Student: The target is a PilZ domain-containing protein from an unclassified Mesorhizobium.

Target sequence: MPEGAETRRDHRQRVLKRATIIISITSSEISCTMRNQHAGGAELKLPAETRIPTEFLLYVPVDGVAYRSVVRWRKNEKVGIQFTGVEPKPRLHYG

Starting nanobody: QVQLVESGGGLVQPGRSLRLSCAASGYPSSALFRAWYRQAPGKQRELVASITYLGNTDYADSVKGRFTISRDNGKNTVYLQMNSLKPEDTAVYYCNVPFTNYWGQGTQVTVSS

A model of the two together, with the target as the first chain:
């Protein structure tokens, strides 16, 4: 029996990935978690008080890439983003 | 293969202006960050200006109010307008795609009376 639309969303959306929000080349990185990932976007979780800009790179180590991201909505600690493209793994020297 | 090619450098007198261009090929014009760096003899390379895809800019304090970074995403090109040039702006200027190893070869800017 095929999964319904909600089950398909939930199935993909239950995978948690650590991610790093890169806002500028000189600013500190912001850690978050990503879930509900699909081809066009994802949901991020970060502290409700943490301010983030409308556009940023989202580095996802387990995917090995950074997503160009635009914020579409925010409710407290949850942030909905749209992926607008993919860039190579950023050269971050924490090695 | 990615190429970044700077142009527009030269020898100018203090107070004059130059406009640098950086044409990119082989890298997406939608790259979120683009940047200009410079390196003067005997000094470390320093960030001069950066710009995001949507046009948010950041500048080194030493160039604020005199330099303007802009980008033409349709041409995959980034510009640095340098006004009110001073001898201390003398350096090789490099364009870069931040967080990558892609750098231009550099263009020399010399400001001397």
């Amino acid at each position: 029996m095929p999964e319904g639309a909600e089950t398909r969303r939930d199935h993909r959306q239950r995978v948690l990935k650590r991610a790093t929000i890169i806002i500028s080349i000189t600013s500190s990185e912001i850690s978050c978690t990503m879930r509900n990932q699909h081809a066009g976007g994802a949901e991020l979780k970060l502290p409700a008080e943490t301010r983030i800009p409308t556009e940023f790179l989202l580095y996802v180590p387990v995917d090995g890439v950074a997503y160009r991201s635009v914020v579409r909505w925010r409710k407290n600690e949850k942030v909905g983003i749209q992926f607008t493209g993919v860039e190579p793994k950023p050269r971050l020297h924490y090695g | 293969q990615v190429q970044l090619v700077e142009s527009g450098g030269g020898l100018v007198q203090p107070g004059r202006s130059l406009r640098l261009s950086c044409a990119a090929s082989g890298y997406p014009s939608s790259a979120l960050f683009r940047a200009w760096y410079r390196q003067a003899p005997g000094k470390q390379r320093e960030l001069v200006a950066s710009i995001t895809y949507l046009g948010n800019t950041d500048y080194a304090d030493s160039v604020k109010g005199r330099f303007t970074i802009s980008r033409d995403n349709g041409k995959n090109t980034v510009y640095l307008q340098m006004n009110s040039l001073k001898p201390e702006d003398t350096a090789v200027y490099y364009c870069n795609v931040p967080f990558t190893n892609y750098w231009g070869q550099g263009t020399q800017v010399t400001v001397s009376s």

All structures and binding effects here are computed estimates, untested by experiment.

Could you help me understand the effect of L32M+S50D on how well the binder recognises the target?

Tutor: Predicted recognition improves, so this becomes the parent, the design we build on. Numbering sequentially, binder Met32 in CDR1 lies against target Glu55, Phe56, Leu57 and Arg68 and keeps leucine's backbone hydrogen bond to Glu87. Binder Asp50 in CDR2 touches target Ile25, as serine does. Flexible methionine may fit more comfortably, but the contacts are unchanged and neither substitution can take the credit alone.

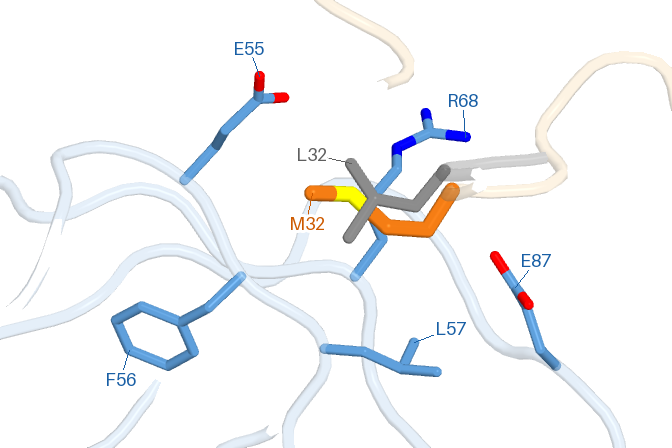
L32M beside target Glu55, Phe56, Leu57, Arg68 and Glu87, with the old side chain gray, the new one orange and target residues blue. Dashes in these pictures mark polar contacts in a single prediction; the text counts only contacts that most of the models share.

Student: How would you describe the impact of S30V on binding?

Tutor: Positive, the predictions say, and Val30 is carried forward. This CDR1 position hydrogen-bonds to target Arg68 through its backbone, so the bond survives the swap. Nearby, binder Pro28 gains contact with target Pro88, suggesting that branched valine helps settle the loop.

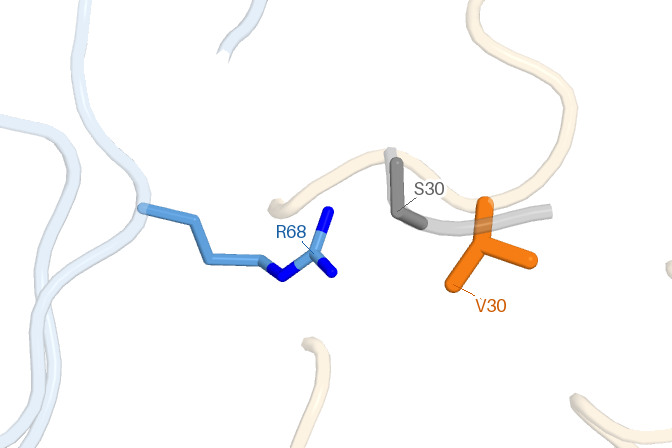
S30V with target Arg68.

Student: Which direction does the affinity move with F33Y?

Tutor: Sharply downward in the model, so we keep the parent. Binder Phe33 in CDR1 nestles among target Ile22, Ile23, Ser24 and Leu57, and tyrosine leaves no reliable bound arrangement. This largely hydrophobic patch probably lacks room or a partner for the added hydroxyl.

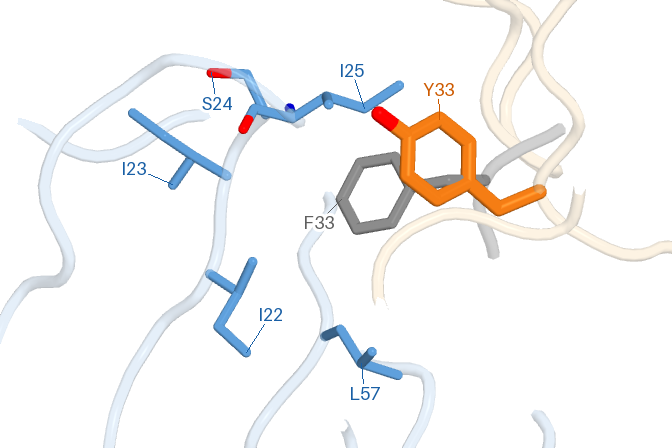
F33Y overlaid on the parent's pose, near target Ile22, Ile23, Ser24 and Leu57.

Student: What does M32L+Y53F do to the strength of the complex?

Tutor: It is predicted to weaken it greatly. Binder Leu32 retains target Phe56, Arg68 and Glu87 but loses Glu55 and Leu57. In CDR2, Tyr53 rests on target Arg68, whereas Phe53 only grazes Glu55. Binder Pro28 also leaves target Pro88. Leucine makes the full set of contacts in the starting design, so I suspect the missing tyrosine hydroxyl, though the pair doesn't isolate it.

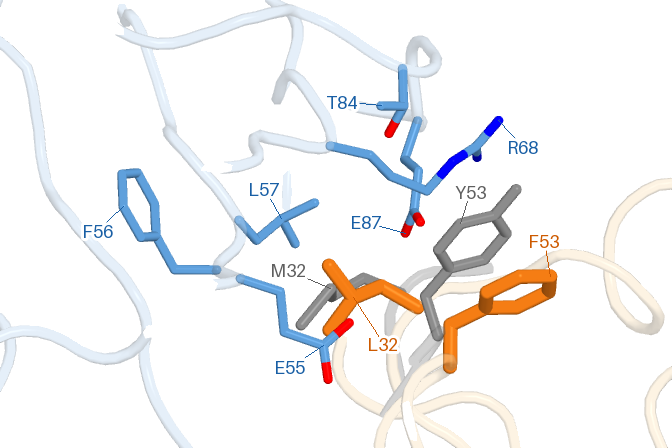
M32L+Y53F with target Glu55, Phe56, Leu57, Arg68 and Glu87.

Student: Could you check whether A31L+F33Y gives the target a stronger partner than the parent?

Tutor: No, a far weaker one by prediction, with no dependable placement. Binder Ala31 in CDR1 only brushes target Glu87, and leucine adds bulk there. Since Tyr33 is already so costly alone, we learn little about Leu31.

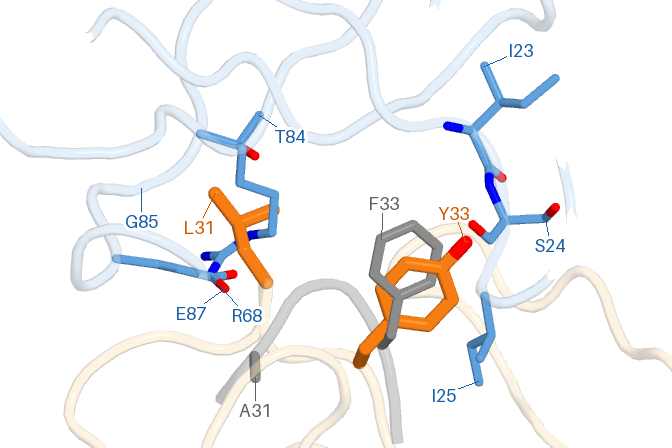
A31L+F33Y overlaid on the parent's pose, near target Ile23, Ser24, Arg68 and Glu87.

Student: How does D58E affect recognition of the target?

Tutor: Predicted recognition looks essentially the same, and Asp58 stays. This CDR2 residue has no consistent contact with the target. Glutamate keeps the charge and reaches just far enough to skim target Ser24 and Thr26, apparently too lightly to matter.

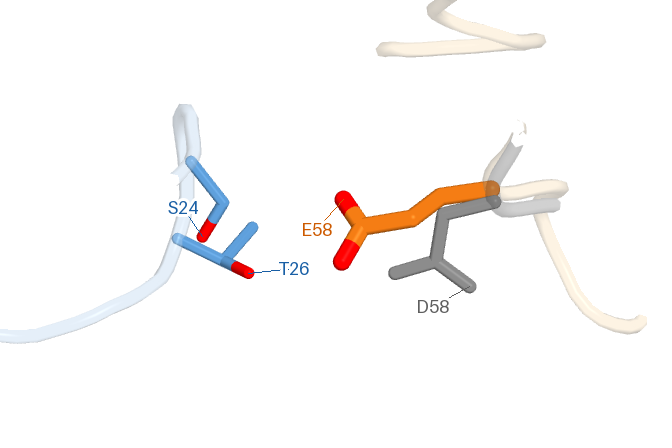
D58E with target Ser24 and Thr26.

Student: What is the impact of F99R on binding?

Tutor: Strongly negative, by the computed estimate. Binder Phe99 in CDR3 sits among target Ile22, Ile25, Pro90 and Leu92, while its backbone hydrogen-bonds to the backbone of Arg91. With arginine, the model finds no trustworthy pose. A charged group probably makes a poor replacement for a ring in such oily surroundings.

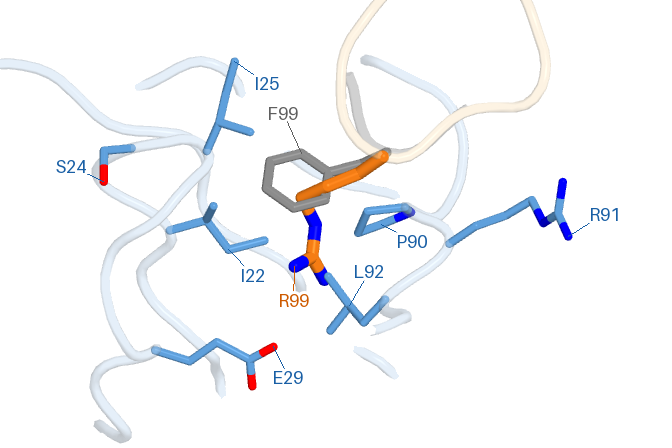
F99R overlaid on the parent's pose, near target Ile22, Ile25, Pro90, Arg91 and Leu92.

Student: Which way does affinity go with P98M?

Tutor: Predicted affinity goes steeply downward. Binder Pro98 in CDR3 presses against target Ile25, while methionine merely grazes Ser24. Binder Phe99 also loses Ile25, and binder Tyr27 stops resting on target Glu87. Proline's rigid ring seems both to make its own contact and to position its neighbour.

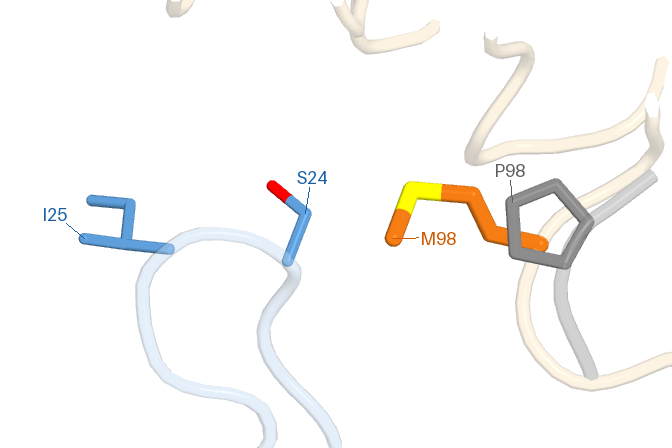
P98M with target Ser24 and Ile25.

Student: What does F99A do to the complex?

Tutor: It weakens the modelled complex severely, leaving no convincing binding mode. Alanine could still offer the backbone bond to target Arg91, but its methyl cannot span Ile22, Ile25, Pro90 and Leu92. As it adds no charge, losing the ring itself appears to be enough.

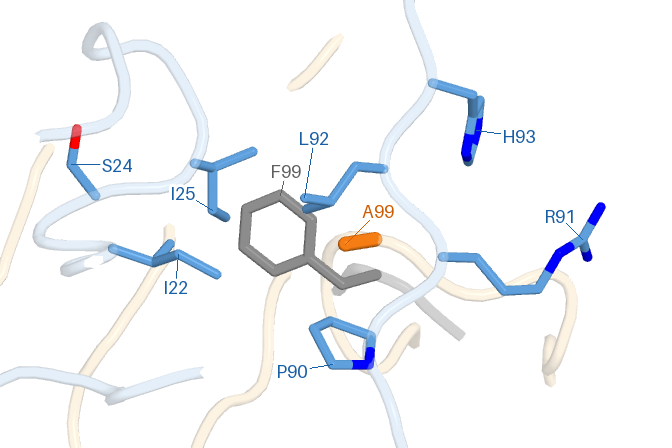
F99A overlaid on the parent's pose, near target Ile22, Ile25, Pro90 and Leu92.

Student: Does T52R+F99D give the target a stronger partner?

Tutor: No, a much weaker one is expected, and its position on the target is unresolved. Binder Thr52 in CDR2 touches and hydrogen-bonds to target Glu55. Arginine could in principle pair with that acid, but Asp99 simultaneously brings a charge to the hydrophobic site of Phe99, so Arg52 cannot be judged separately.

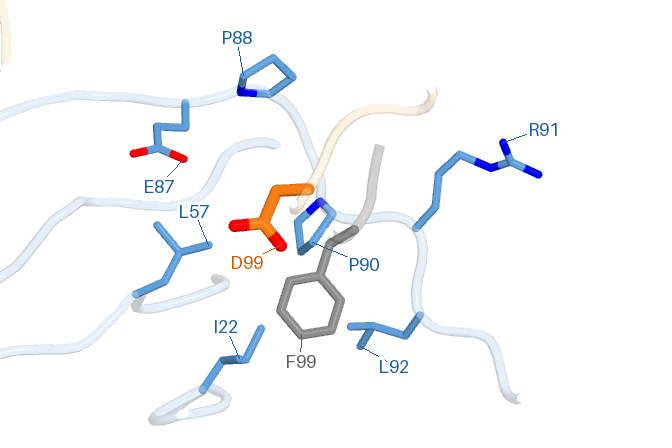
F99D overlaid on the parent's pose, near target Ile22, Pro90, Arg91 and Leu92.

Student: What effect does T52D have on recognition?

Tutor: Predicted recognition suffers badly, with no settled pose. Threonine's hydroxyl can donate a hydrogen bond to target Glu55. Aspartate normally cannot, and it sets one negative charge beside another, which plausibly explains the loss.

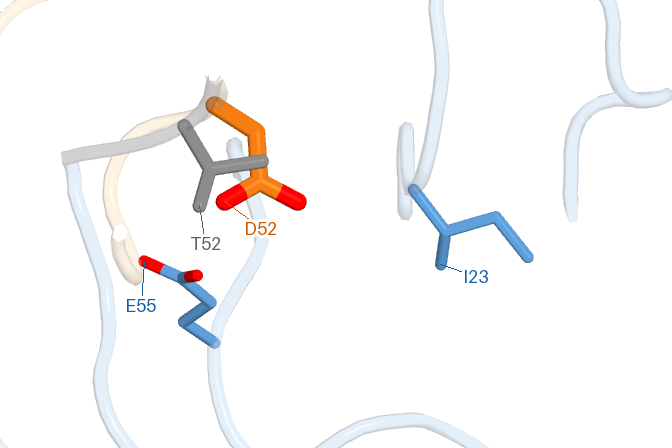
T52D overlaid on the parent's pose, near target Ile23 and Glu55.

Student: How would you describe the impact of Y27F?

Tutor: Negligible, the predictions suggest, so Tyr27 remains. This CDR1 tyrosine hydrogen-bonds to the backbone of target Val86 and lies against Glu87 and Pro88. Phenylalanine holds none of these steadily, and binder Pro28 loses target Pro88 too. The contacts don't explain why this costs so little.

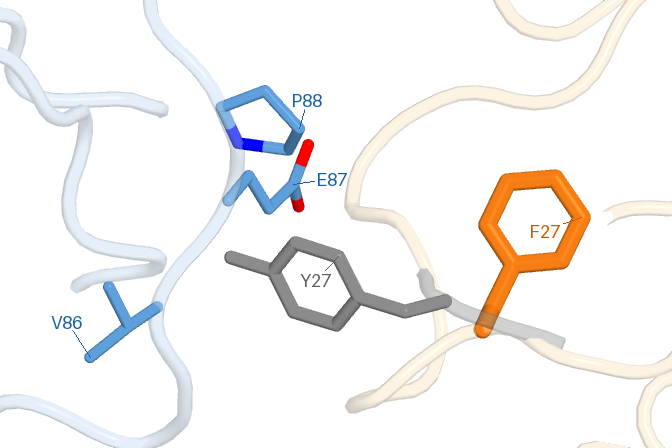
Y27F with target Val86, Glu87 and Pro88.

Student: Where does affinity move with F33I+F99L?

Tutor: Far downward, as modelled, and the binder has no reliable placement. Both new side chains are hydrophobic, but they are smaller and lack the flat rings that meet target Ile22 and its neighbours. Shape and size probably matter as well as oiliness, although either substitution could be responsible.

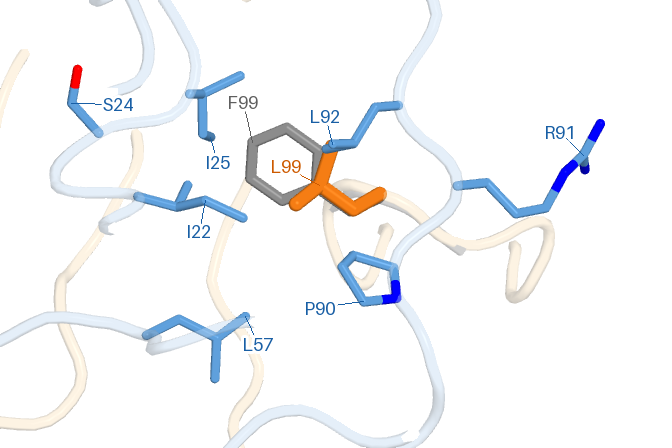
F99L overlaid on the parent's pose, near target Ile22, Ile25, Pro90 and Leu92.

Student: What does Y53R do to the strength of the complex?

Tutor: It weakens it greatly in the prediction, which yields no credible bound structure. Binder Tyr53 lies against target Arg68, and aromatic rings pair well with arginine's flat, charged end. The substitution removes that ring and probably adds repulsion between positive charges.

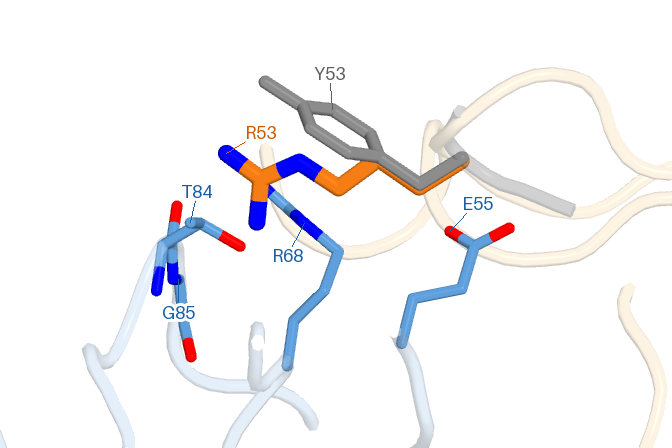
Y53R overlaid on the parent's pose, near target Glu55 and Arg68.

Student: Could you check whether F99N makes a stronger partner than the parent?

Tutor: No, the model expects a far weaker one and cannot place it with confidence. Asparagine is small and polar, a poor match for target Ile22, Ile25, Pro90 and Leu92. Together with arginine and alanine, it points to a need for a large nonpolar side chain.

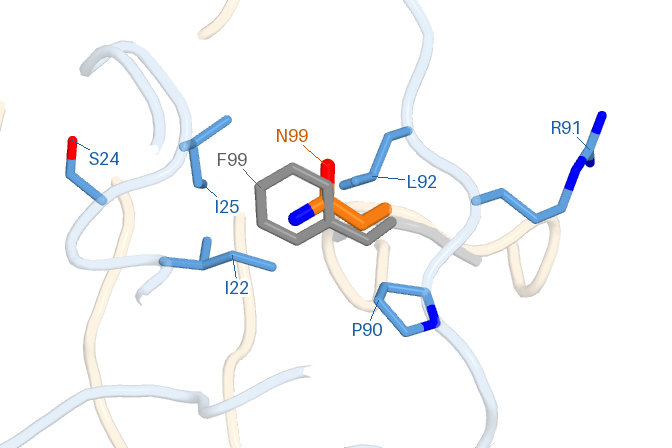
F99N overlaid on the parent's pose, near target Ile22, Ile25, Pro90 and Leu92.

Student: How does N56G+F99G affect recognition?

Tutor: Predicted recognition suffers heavily, and no clear pose emerges. Binder Asn56 in CDR2 gives up the side chain that can hydrogen-bond to target Glu55, and position 99 loses its ring. Given the alanine result, Gly99 could account for everything, leaving the value of Asn56 uncertain.

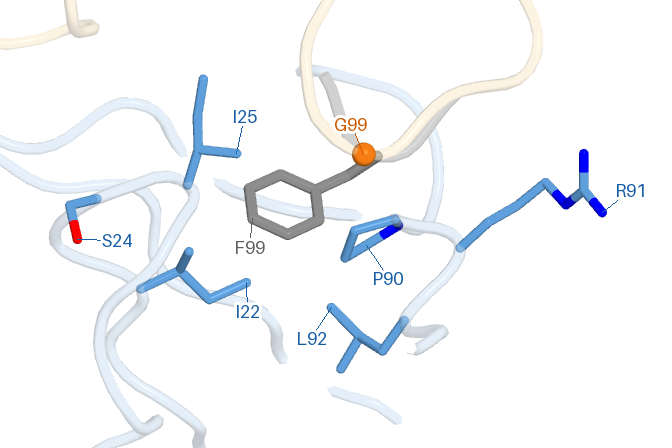
F99G overlaid on the parent's pose, near target Ile22, Ile25, Pro90 and Leu92.

Student: What is the impact of A31P on binding?

Tutor: Positive, by prediction, and this becomes the parent. Binder Pro31 only brushes target Glu87, just as alanine does, but binder Tyr53 gains a hydrogen bond to target Arg68. Proline restricts the backbone, so it may hold CDR1 in a shape that helps the neighbouring loop engage.

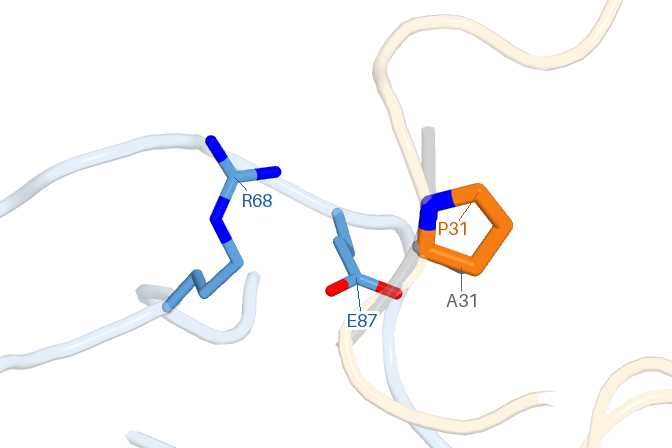
A31P with target Arg68 and Glu87.

Student: Which direction does affinity move with Y27M+S29P?

Tutor: Sharply downward in the computation, without a dependable pose. In this parent, binder Tyr27 hydrogen-bonds to target Glu87 and rests on Glu87 and Pro88, while binder Ser29 hydrogen-bonds to the backbone of target Val86. Methionine lacks the ring and hydroxyl, and proline has no hydrogen to donate. The earlier tolerance of Phe27 makes me suspect Pro29, but the two aren't separated.

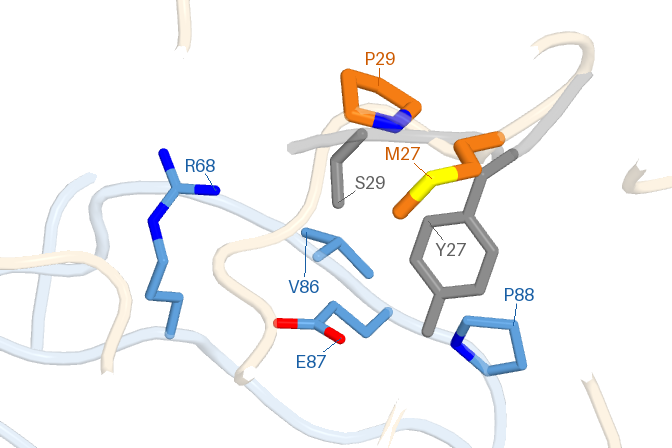
Y27M+S29P overlaid on the parent's pose, near target Val86, Glu87 and Pro88.

Student: What does F33Y+Y53L do to the complex?

Tutor: It is predicted to weaken it greatly, leaving the binding mode uncertain. Binder Tyr33 again brings a hydroxyl to the patch around target Ile23 and Leu57, and Leu53 lacks the ring and hydroxyl that engage target Arg68. Tyr33 is damaging alone in the earlier parent, so leucine's share is unknown.

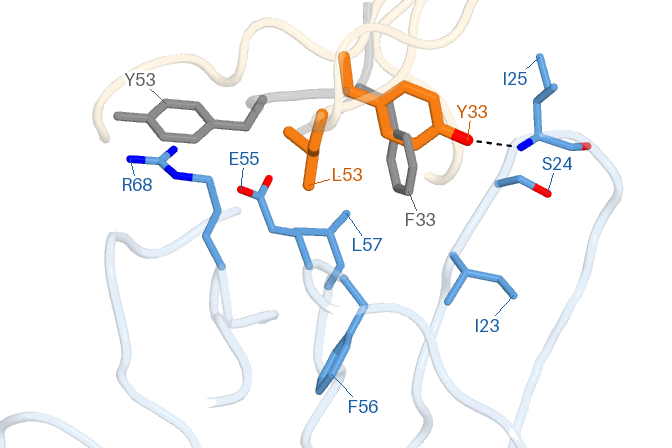
F33Y+Y53L with target Ile23, Ser24, Glu55, Leu57 and Arg68.

Student: Which design comes out best overall?

Tutor: The one carrying S30V+A31P+L32M+S50D. Its predicted binding is far better than the starting design's, and its interface is modelled with confidence.

Final sequence: QVQLVESGGGLVQPGRSLRLSCAASGYPSVPMFRAWYRQAPGKQRELVADITYLGNTDYADSVKGRFTISRDNGKNTVYLQMNSLKPEDTAVYYCNVPFTNYWGQGTQVTVSS

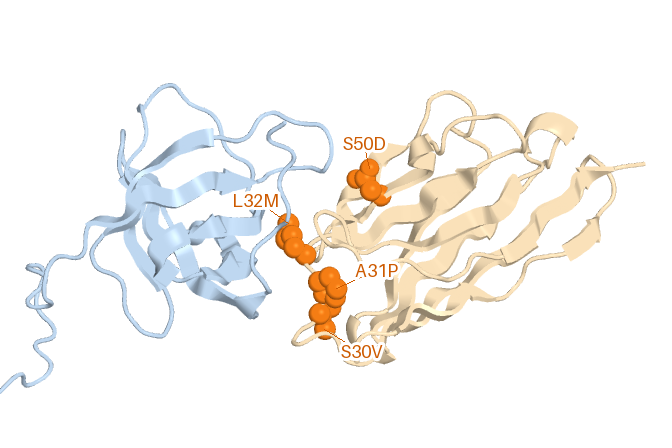
The whole final complex, with the target pale blue, the binder pale orange and the side chains that differ from the start as orange spheres.

Student: What does this target want from a binder?

Tutor: The predictions favor two phenylalanines on its hydrophobic surface: binder Phe33 against target Ile22, Ile23 and Leu57, and binder Phe99 against target Ile22, Ile25, Pro90 and Leu92, with binder Pro98 alongside on Ile25.

On the polar side, they favor a small hydrogen-bond donor, binder Thr52, at target Glu55, and an aromatic ring with a hydroxyl, binder Tyr53, at target Arg68. In CDR1 they favor Val30 and Pro31, probably for loop shape, and Ser29 is worth keeping for its bond to target Val86. Binder Met32, spanning target Glu55 to Leu57 and Arg68, is supported only jointly with Asp50. Binder positions 27 and 58 tolerate the conservative swaps tried.

They argue against a hydroxyl on the ring at binder position 33, small or polar side chains at 99, replacing Pro98 with flexible methionine, and like charges facing target Glu55 or Arg68.